# Fitting a minibinder to a bacterial toxin domain

How can a small helical protein grip a surface that mixes exposed strands, polar loops and positively charged side chains? It must cover the nonpolar patches while replacing the hydrogen bonds that polar groups make with water. That is the problem posed by this site on a Bacterial toxin 35 domain-containing protein from Bacillota.

Target sequence: MYQQSVNDSDEDKPEDDSKETNKTLLLEQSQIYKELDNLSSNKIKHIIEGSKGSDHQWKKLVPNKNWNDIQRIIAEVMETGGDVPYKNTASKVKIINDELVQVVYAKMPNGRIRIGDAWVK

Starting binder: QEDLSEEEQAEIFMRLSDKGYDIASELEGEEKKKAMKAILKEARKKLRPETLKDFEAMFESFIDN

Co-folded model of the target and the binder:
């Protein structure tokens, strides 16, 4: 007679459907995704391609260099990566699928994070 | 100058940074160099010292990569 008994993963979390929906909304509304949505097309192109003499190597992790997948990796690095200086600016780094990803950023005077650049080393 | 709010400073930061990517997309050689110097000159005029330091560091990182 017991119908939808929750499985063991539900016991690890309270109130699941609300949490799953809120987690997705929080990721979409996170400060980092808002700042990634504010990047200009020329800046996005630079992040994806790099410049002459500095290939950003995104195809190592994202073979088609799809911006949606690159932006998810950038957000993951910003949220869970380790703080490392990059020259005179700040960066976060994280190893993802055996590749080192680095994201350069600054904190603006209003407290917002400005993503500067990102690459696979 | 000194009446620029932190929000206005951030807007200038973002605008000048985005202009750098437009210049890199559109110009080459000496014209690019002159335009990049003009961005830094405007930043030095408009941004307060702490913000300017962070802007210059990020702008240098962009140029190097």
């Amino acid at each position: 007679m017991y119908q939808q008994s929750v499985n063991d993963s539900d016991e690890d979390k309270p109130e699941d459907d609300s949490k799953e929906t809120n987690k997705t909304l929080l990721l979409e509304q996170s400060q980092i995704y808002k700042e990634l949505d504010n990047l200009s097309s020329n800046k996005i192109k630079h992040i994806i391609e790099g410049s002459k003499g500095s290939d950003h190597q995104w195809k190592k992790l994202v073979p088609n260099k799809n911006w949606n997948d690159i932006q998810r990796i950038i957000a993951e690095v910003m949220e869970t990566g380790g703080d490392v200086p990059y020259k005179n600016t700040a960066s976060k780094v994280k190893i993802i699928n055996d590749e080192l990803v680095q994201v350069v950023y600054a904190k603006m005077p209003n407290g917002r994070i400005r993503i500067g650049d990102a690459w696979v080393k | 100058q000194e009446d620029l709010s932190e929000e206005e400073q951030a807007e200038i930061f973002m605008r000048l940074s985005d202009k750098g990517y437009d210049i890199a997309s559109e110009l080459e050689g000496e014209e690019k160099k002159k335009a990049m110097k003009a961005i830094l000159k405007e930043a030095r005029k408009k941004l307060r010292p702490e913000t300017l330091k962070d802007f210059e560091a990020m702008f240098e990182s962009f140029i190097d990569n």

The 65-residue binder meets the target through helix 1, helix 3 and its last residue. All structures and outcomes here are computed, not measured in the lab. Each trial mutates the working design, the best binder so far, and is compared with it.

## D54E/S61Y

Does D54E/S61Y help or hurt predicted binding?

Prediction: It hurts badly.

In helix 3, Asp54 only grazes target Lys107, while Ser61 rests against target Tyr86. The variant has no reliable bound arrangement. A tyrosine may be too bulky here, though the two mutations cannot be separated.

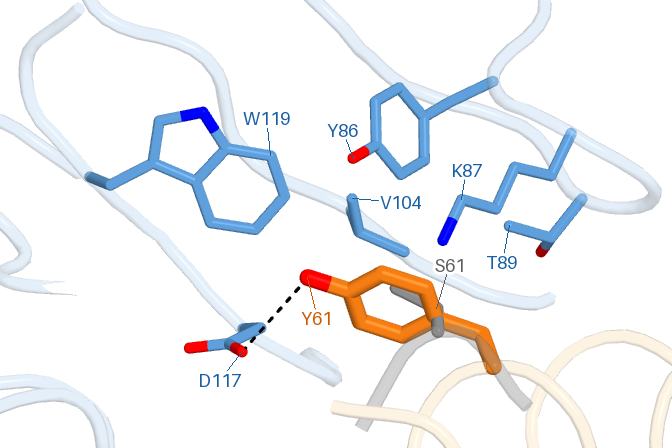
S61Y near target Tyr86, Asp117 and Trp119, with the old side chain gray, the new one orange and target residues blue. Throughout, dashed lines are the polar contacts of just the one model drawn; the text counts only contacts that most of the models share.

## D22E/N65P

Does D22E/N65P impair predicted binding?

Prediction: Yes, severely.

Asp22 in helix 1 hydrogen-bonds to target Asn42. The terminal Asn65 bonds to target Ser51, Ser54 and His56 through its backbone, and also contacts target Tyr86 and Trp119. Proline restricts the backbone and lacks an amide hydrogen, which may explain why no convincing complex emerges.

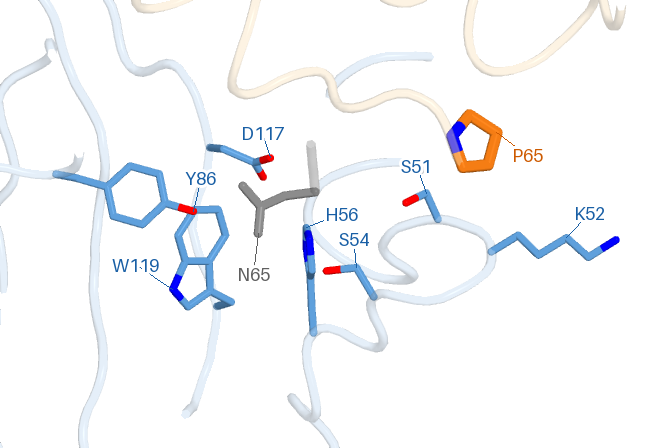
N65P, overlaid on the earlier design's pose, near target Ser51, Ser54 and His56.

## R48Y/F62A

Suppose R48Y/F62A were present. Would we expect a poorer binder?

Prediction: Yes, a poorer one.

Loop position 48 makes no lasting contact either way. In helix 3, Phe62 lies against target His46, which alanine hardly reaches. Shrinking the side chain so far may cost more than the binder's Asp54 gains from new contacts with target Thr89 and Ala106.

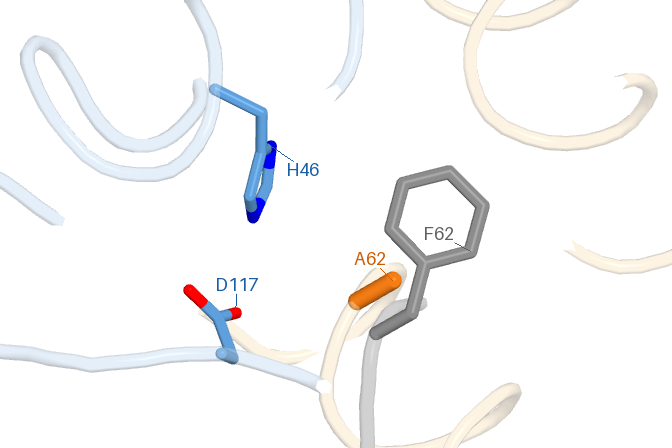
F62A beside target His46 and Asp117.

## Q9K/S25P

If we make Q9K/S25P, do we lose predicted affinity?

Prediction: Yes, it falls sharply.

Lys9 leans on target Pro109 as Gln9 does. Pro25 loses serine's faint touch on target Asn42, and the binder's Glu7 releases target Asn110, although other contacts form. Proline may distort helix 1, which carries both mutations.

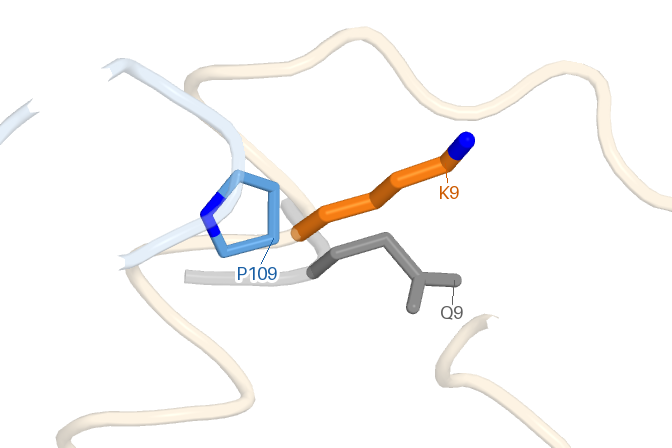
Q9K beside target Pro109.

## A57P/E60G/D64E

Does A57P/E60G/D64E raise, lower or preserve predicted binding?

Prediction: It lowers it.

Pro57 keeps alanine's contacts with target Asn88 and Thr89, and Glu64 keeps the salt bridge to target Lys87. Gly60 loses a marginal contact with target Asn88, and the binder's Met58 leaves target Tyr105. Proline and glycine both tend to destabilize helices, so helix 3 may suffer.

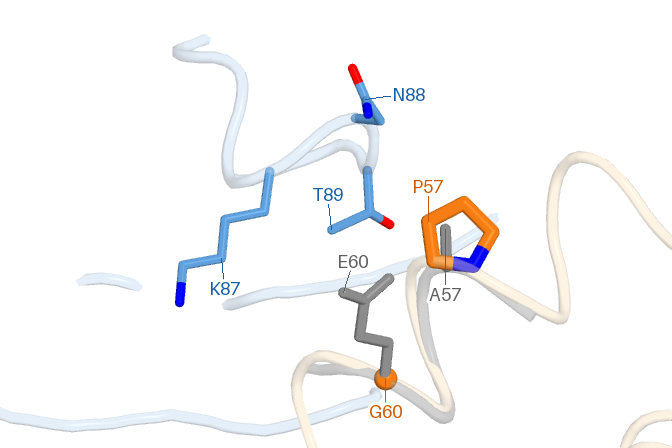
A57P and E60G near target Lys87, Asn88 and Thr89.

## F13L/S61D

Should we expect F13L/S61D to bind better or worse?

Prediction: Much worse.

Phe13 in helix 1 covers target Met108 and Arg114, and leucine offers less surface. Asp61 would bring a negative charge near target Asp117. Either could be why the variant finds no dependable placement.

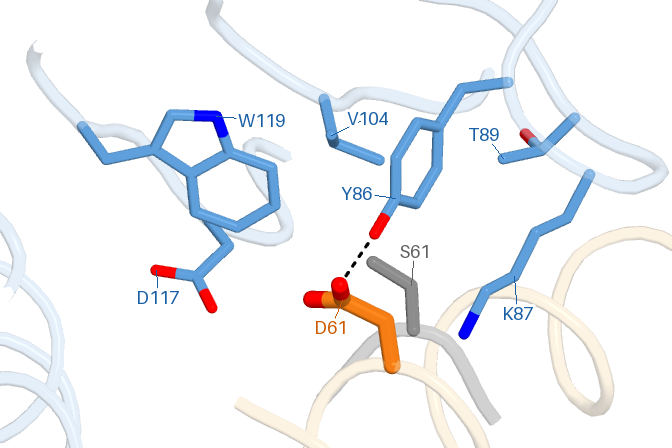
S61D near target Tyr86, Asp117 and Trp119.

## D22A/E60K

Is D22A/E60K predicted to help or hurt?

Prediction: It hurts considerably.

Ala22 cannot make aspartate's hydrogen bond to target Asn42, and Lys60 loses a slight touch on target Asn88. These small changes hardly explain the drop. Removing two negative charges opposite a lysine-rich surface may contribute.

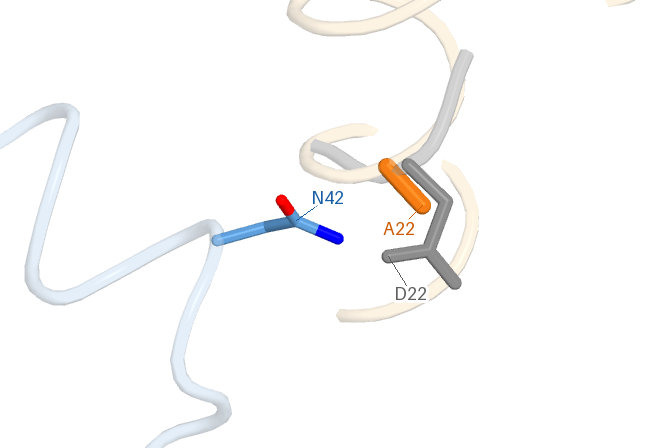
D22A beside target Asn42.

## A10E/E60Q

Is A10E/E60Q expected to impair binding?

Prediction: Yes, greatly.

Ala10 in helix 1 nestles against target Met108 and Asn110, where glutamate may not fit. Gln60 removes a charge at the interface's edge. With no trustworthy complex, the cause remains open.

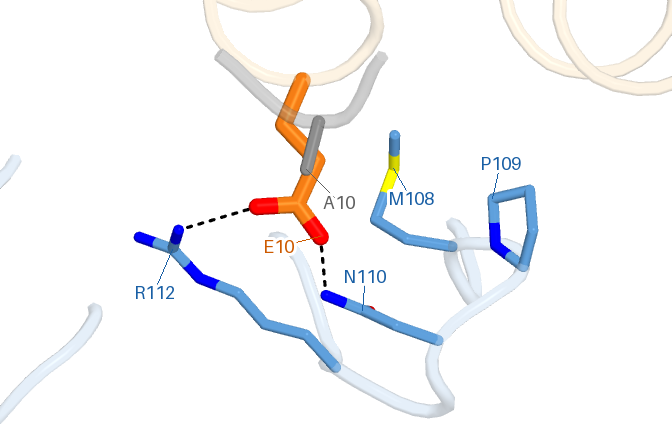
A10E near target Met108, Pro109 and Asn110.

## R48H/A57F/E60D

With R48H/A57F/E60D, would the modelled binder be poorer?

Prediction: Yes, far poorer.

Arg48 and Glu60 make little or no contact, but Ala57 sits directly against target Asn88 and Thr89. A phenyl ring could crowd them, and the variant has no well-defined binding mode.

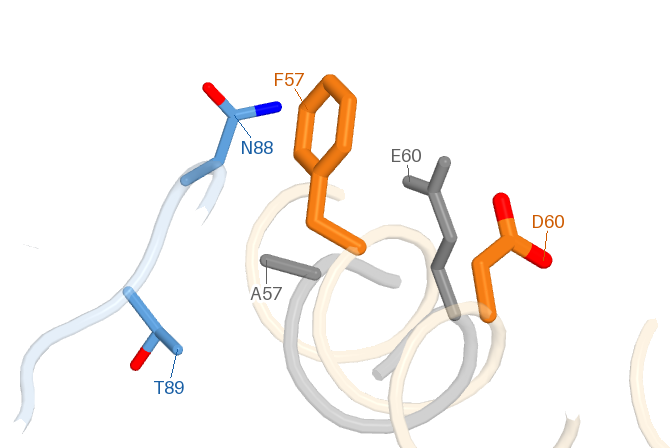
A57F and E60D near target Asn88 and Thr89.

## A57F/D64E

Do we lose predicted affinity with A57F/D64E?

Prediction: Yes, a great deal.

Again no reliable complex forms. Glu64 keeps its salt bridge to target Lys87 in A57P/E60G/D64E, so suspicion falls on the bulky Phe57, shared with the previous trial.

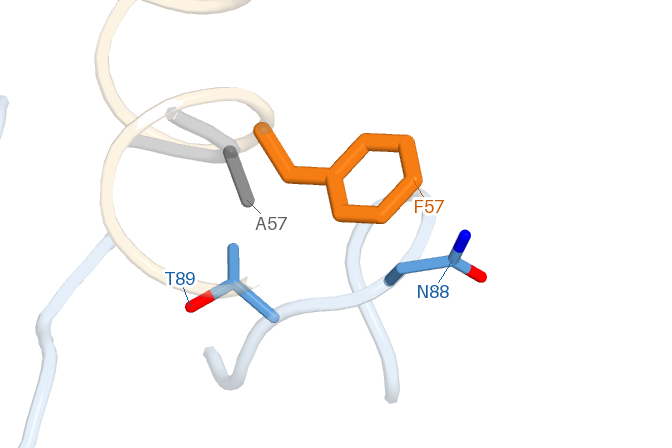
A57F beside target Asn88 and Thr89.

## A10I/Y21L

Is binding predicted to rise, fall or hold with A10I/Y21L?

Prediction: It falls steeply.

Tyr21 in helix 1 lies across target Asn42, Lys43 and His46 and hydrogen-bonds to the backbone of target Gly116. Leucine has neither ring nor hydroxyl, while Ile10 may crowd target Met108. The variant's position on the target is uncertain.

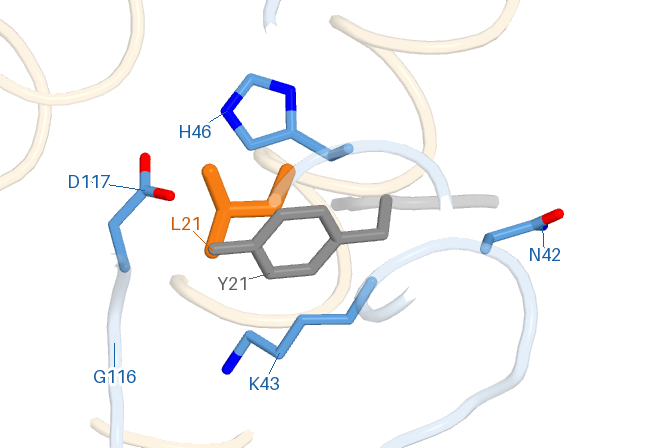
Y21L near target Asn42, Lys43, His46 and Gly116.

## Q9V/T51L/N65S

Is Q9V/T51L/N65S worth ordering for better predicted binding?

Prediction: No, binding is far worse.

Gln9 and Thr51, on different helices, both touch target Pro109, and both change shape. Ser65 may be too short to match asparagine's reach to target Tyr86 and Trp119. Without a credible complex, these effects cannot be untangled.

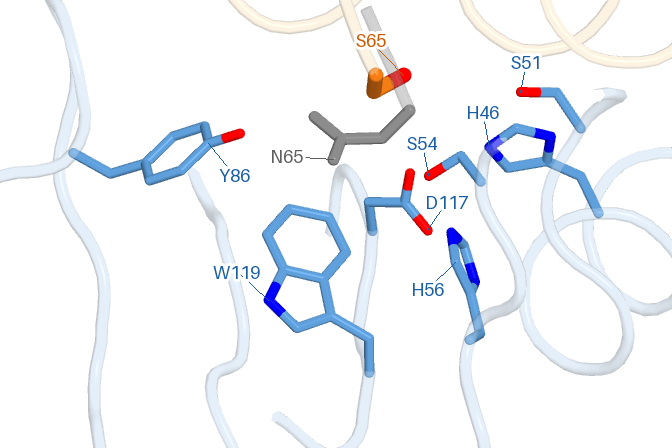
N65S near target Ser51, Tyr86 and Trp119.

## E6D/A10S

Does E6D/A10S help or hurt the modelled binding?

Prediction: It helps.

In helix 1, Asp6 retains glutamate's contact with target Pro109. Ser10 keeps alanine's fit against target Met108 and Asn110 and adds hydrogen bonds to the latter, including its backbone. A small polar group plausibly suits this tight spot, though neither mutation is tested alone. This variant becomes the working design.

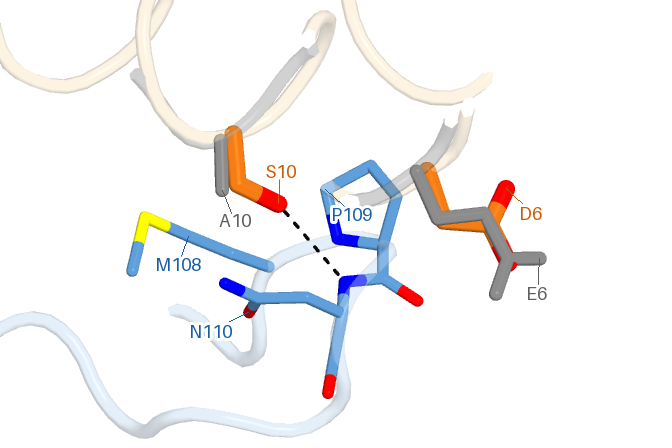
A10S and E6D near target Met108, Pro109 and Asn110.

## S17L/S25M/N65H

Does S17L/S25M/N65H weaken predicted binding?

Prediction: Yes, it does.

In helix 1, Leu17 loses a faint contact with target Lys43, and Met25 loses the hydrogen bond Ser25 now makes to target Asn42. His65 keeps most terminal contacts but releases target Ser54. The binder's Tyr21 trades its contacts with target Asn42, His46 and Gly116 for a bond to target Lys43, suggesting that its larger neighbors displace it.

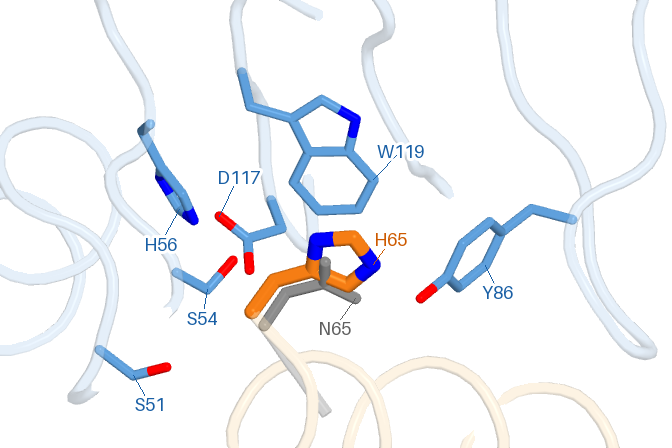
N65H near target Ser51, Ser54, Tyr86 and Trp119.

## D54H/F62I/N65H

Suppose we introduce D54H/F62I/N65H. Is a poorer binder expected?

Prediction: No, a better one.

Where Asp54 skims target Lys107, His54 settles against target Thr89 and Ala106 and hydrogen-bonds to Thr89 and the backbone of target Asn88. Ile62 largely gives up target His46, while His65 preserves most terminal bonds. The binder's Met14 and Ser17 also gain hydrogen bonds to target Arg114. His54, offering both a ring and polar atoms, is the likeliest contributor, but all three mutations enter the working design together.

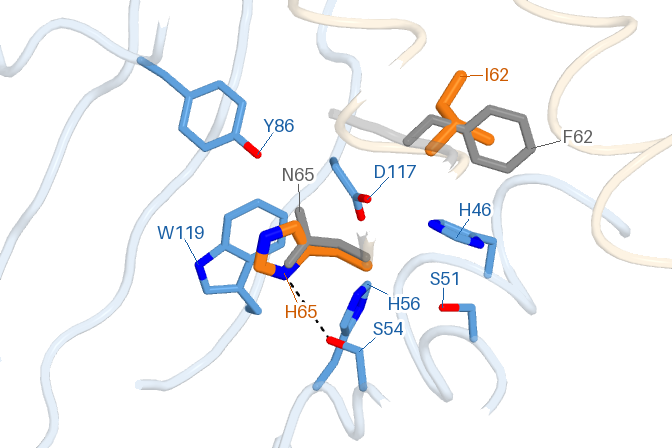
N65H and F62I near target His46, Ser51, Tyr86 and Trp119.

## Y21W/A57D

Does making Y21W/A57D cost predicted affinity?

Prediction: Yes, it drops markedly.

Trp21 still touches target Lys43 and His46 but loses target Asn42 and the bond to target Gly116. Asp57 keeps target Asn88 but leaves Thr89. The new hydrogen bonds to target Arg114 vanish too, suggesting a shifted fit.

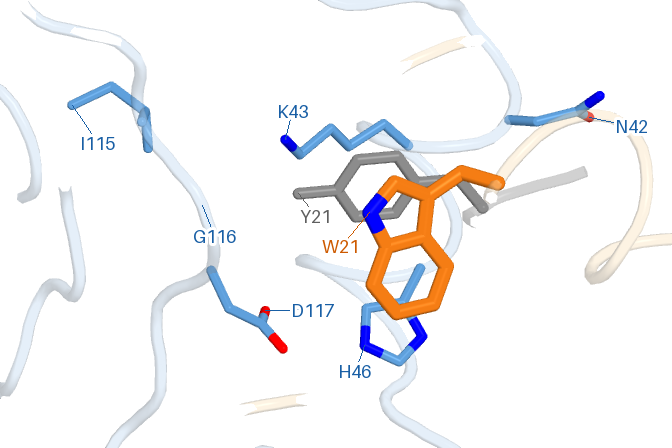
Y21W near target Asn42, Lys43, His46 and Gly116.

## F13W/D18W/S61V

Does F13W/D18W/S61V raise, lower or preserve modelled binding?

Prediction: It lowers it drastically.

Trp13 enlarges a ring already fitted against target Ala106, Met108 and Arg114. Trp18 cannot keep aspartate's salt bridge to Arg114, nor Val61 the side-chain hydrogen bonding available to Ser61, which now bonds to target Asp117. Any of these could explain the lack of a convincing complex.

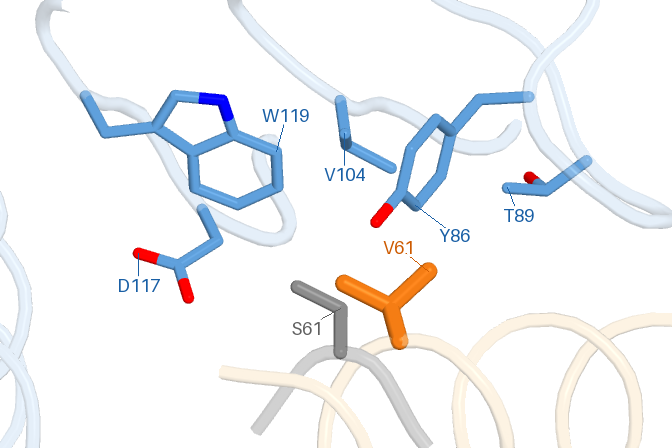
S61V near target Tyr86, Asp117 and Trp119.

## What this target wants

The best design carries E6D/A10S/D54H/F62I/N65H. It has a confidently modelled interface and is predicted to bind far better than the starting binder.

Final binder: QEDLSDEEQSEIFMRLSDKGYDIASELEGEEKKKAMKAILKEARKKLRPETLKHFEAMFESIIDH

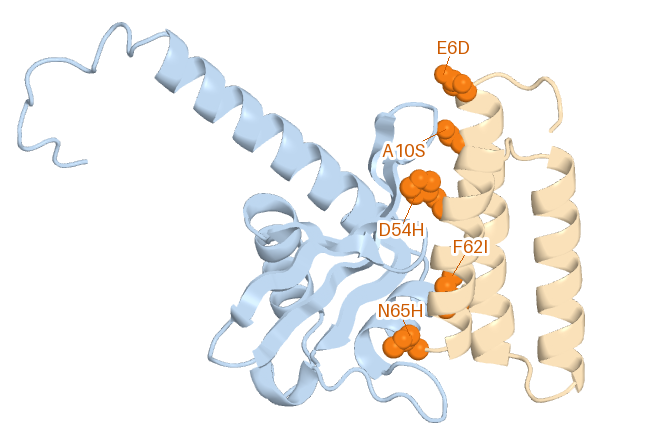
The final complex, with the target pale blue, the binder pale orange and mutated side chains as orange spheres.

Because the mutations come in groups, advice on single positions is inference. On binder helix 1, the predictions favor a small hydrogen-bonding Ser10 at target Asn110, with nonpolar Phe13 and Met14 over target Met108. They favor Ser17 and acidic Asp18 at target Arg114, the ring and hydroxyl of Tyr21 near target His46 and Gly116, and short polar Asp22 and Ser25 at target Asn42.

On binder helix 3, they favor His54 at target Thr89, a compact Ala57, nonpolar Met58 across the target's strands, a small polar Ser61, and acidic residues facing target Lys87. Position 62 need not be aromatic. At position 65, asparagine or histidine maintains the backbone bonds to the target's Ser51 loop.

The predictions disfavor bulk at binder positions 10, 57 and 61, replacing Phe13 or Tyr21, removing acidic side chains near the target's positive charges, and proline in the contacting helices or at the terminus.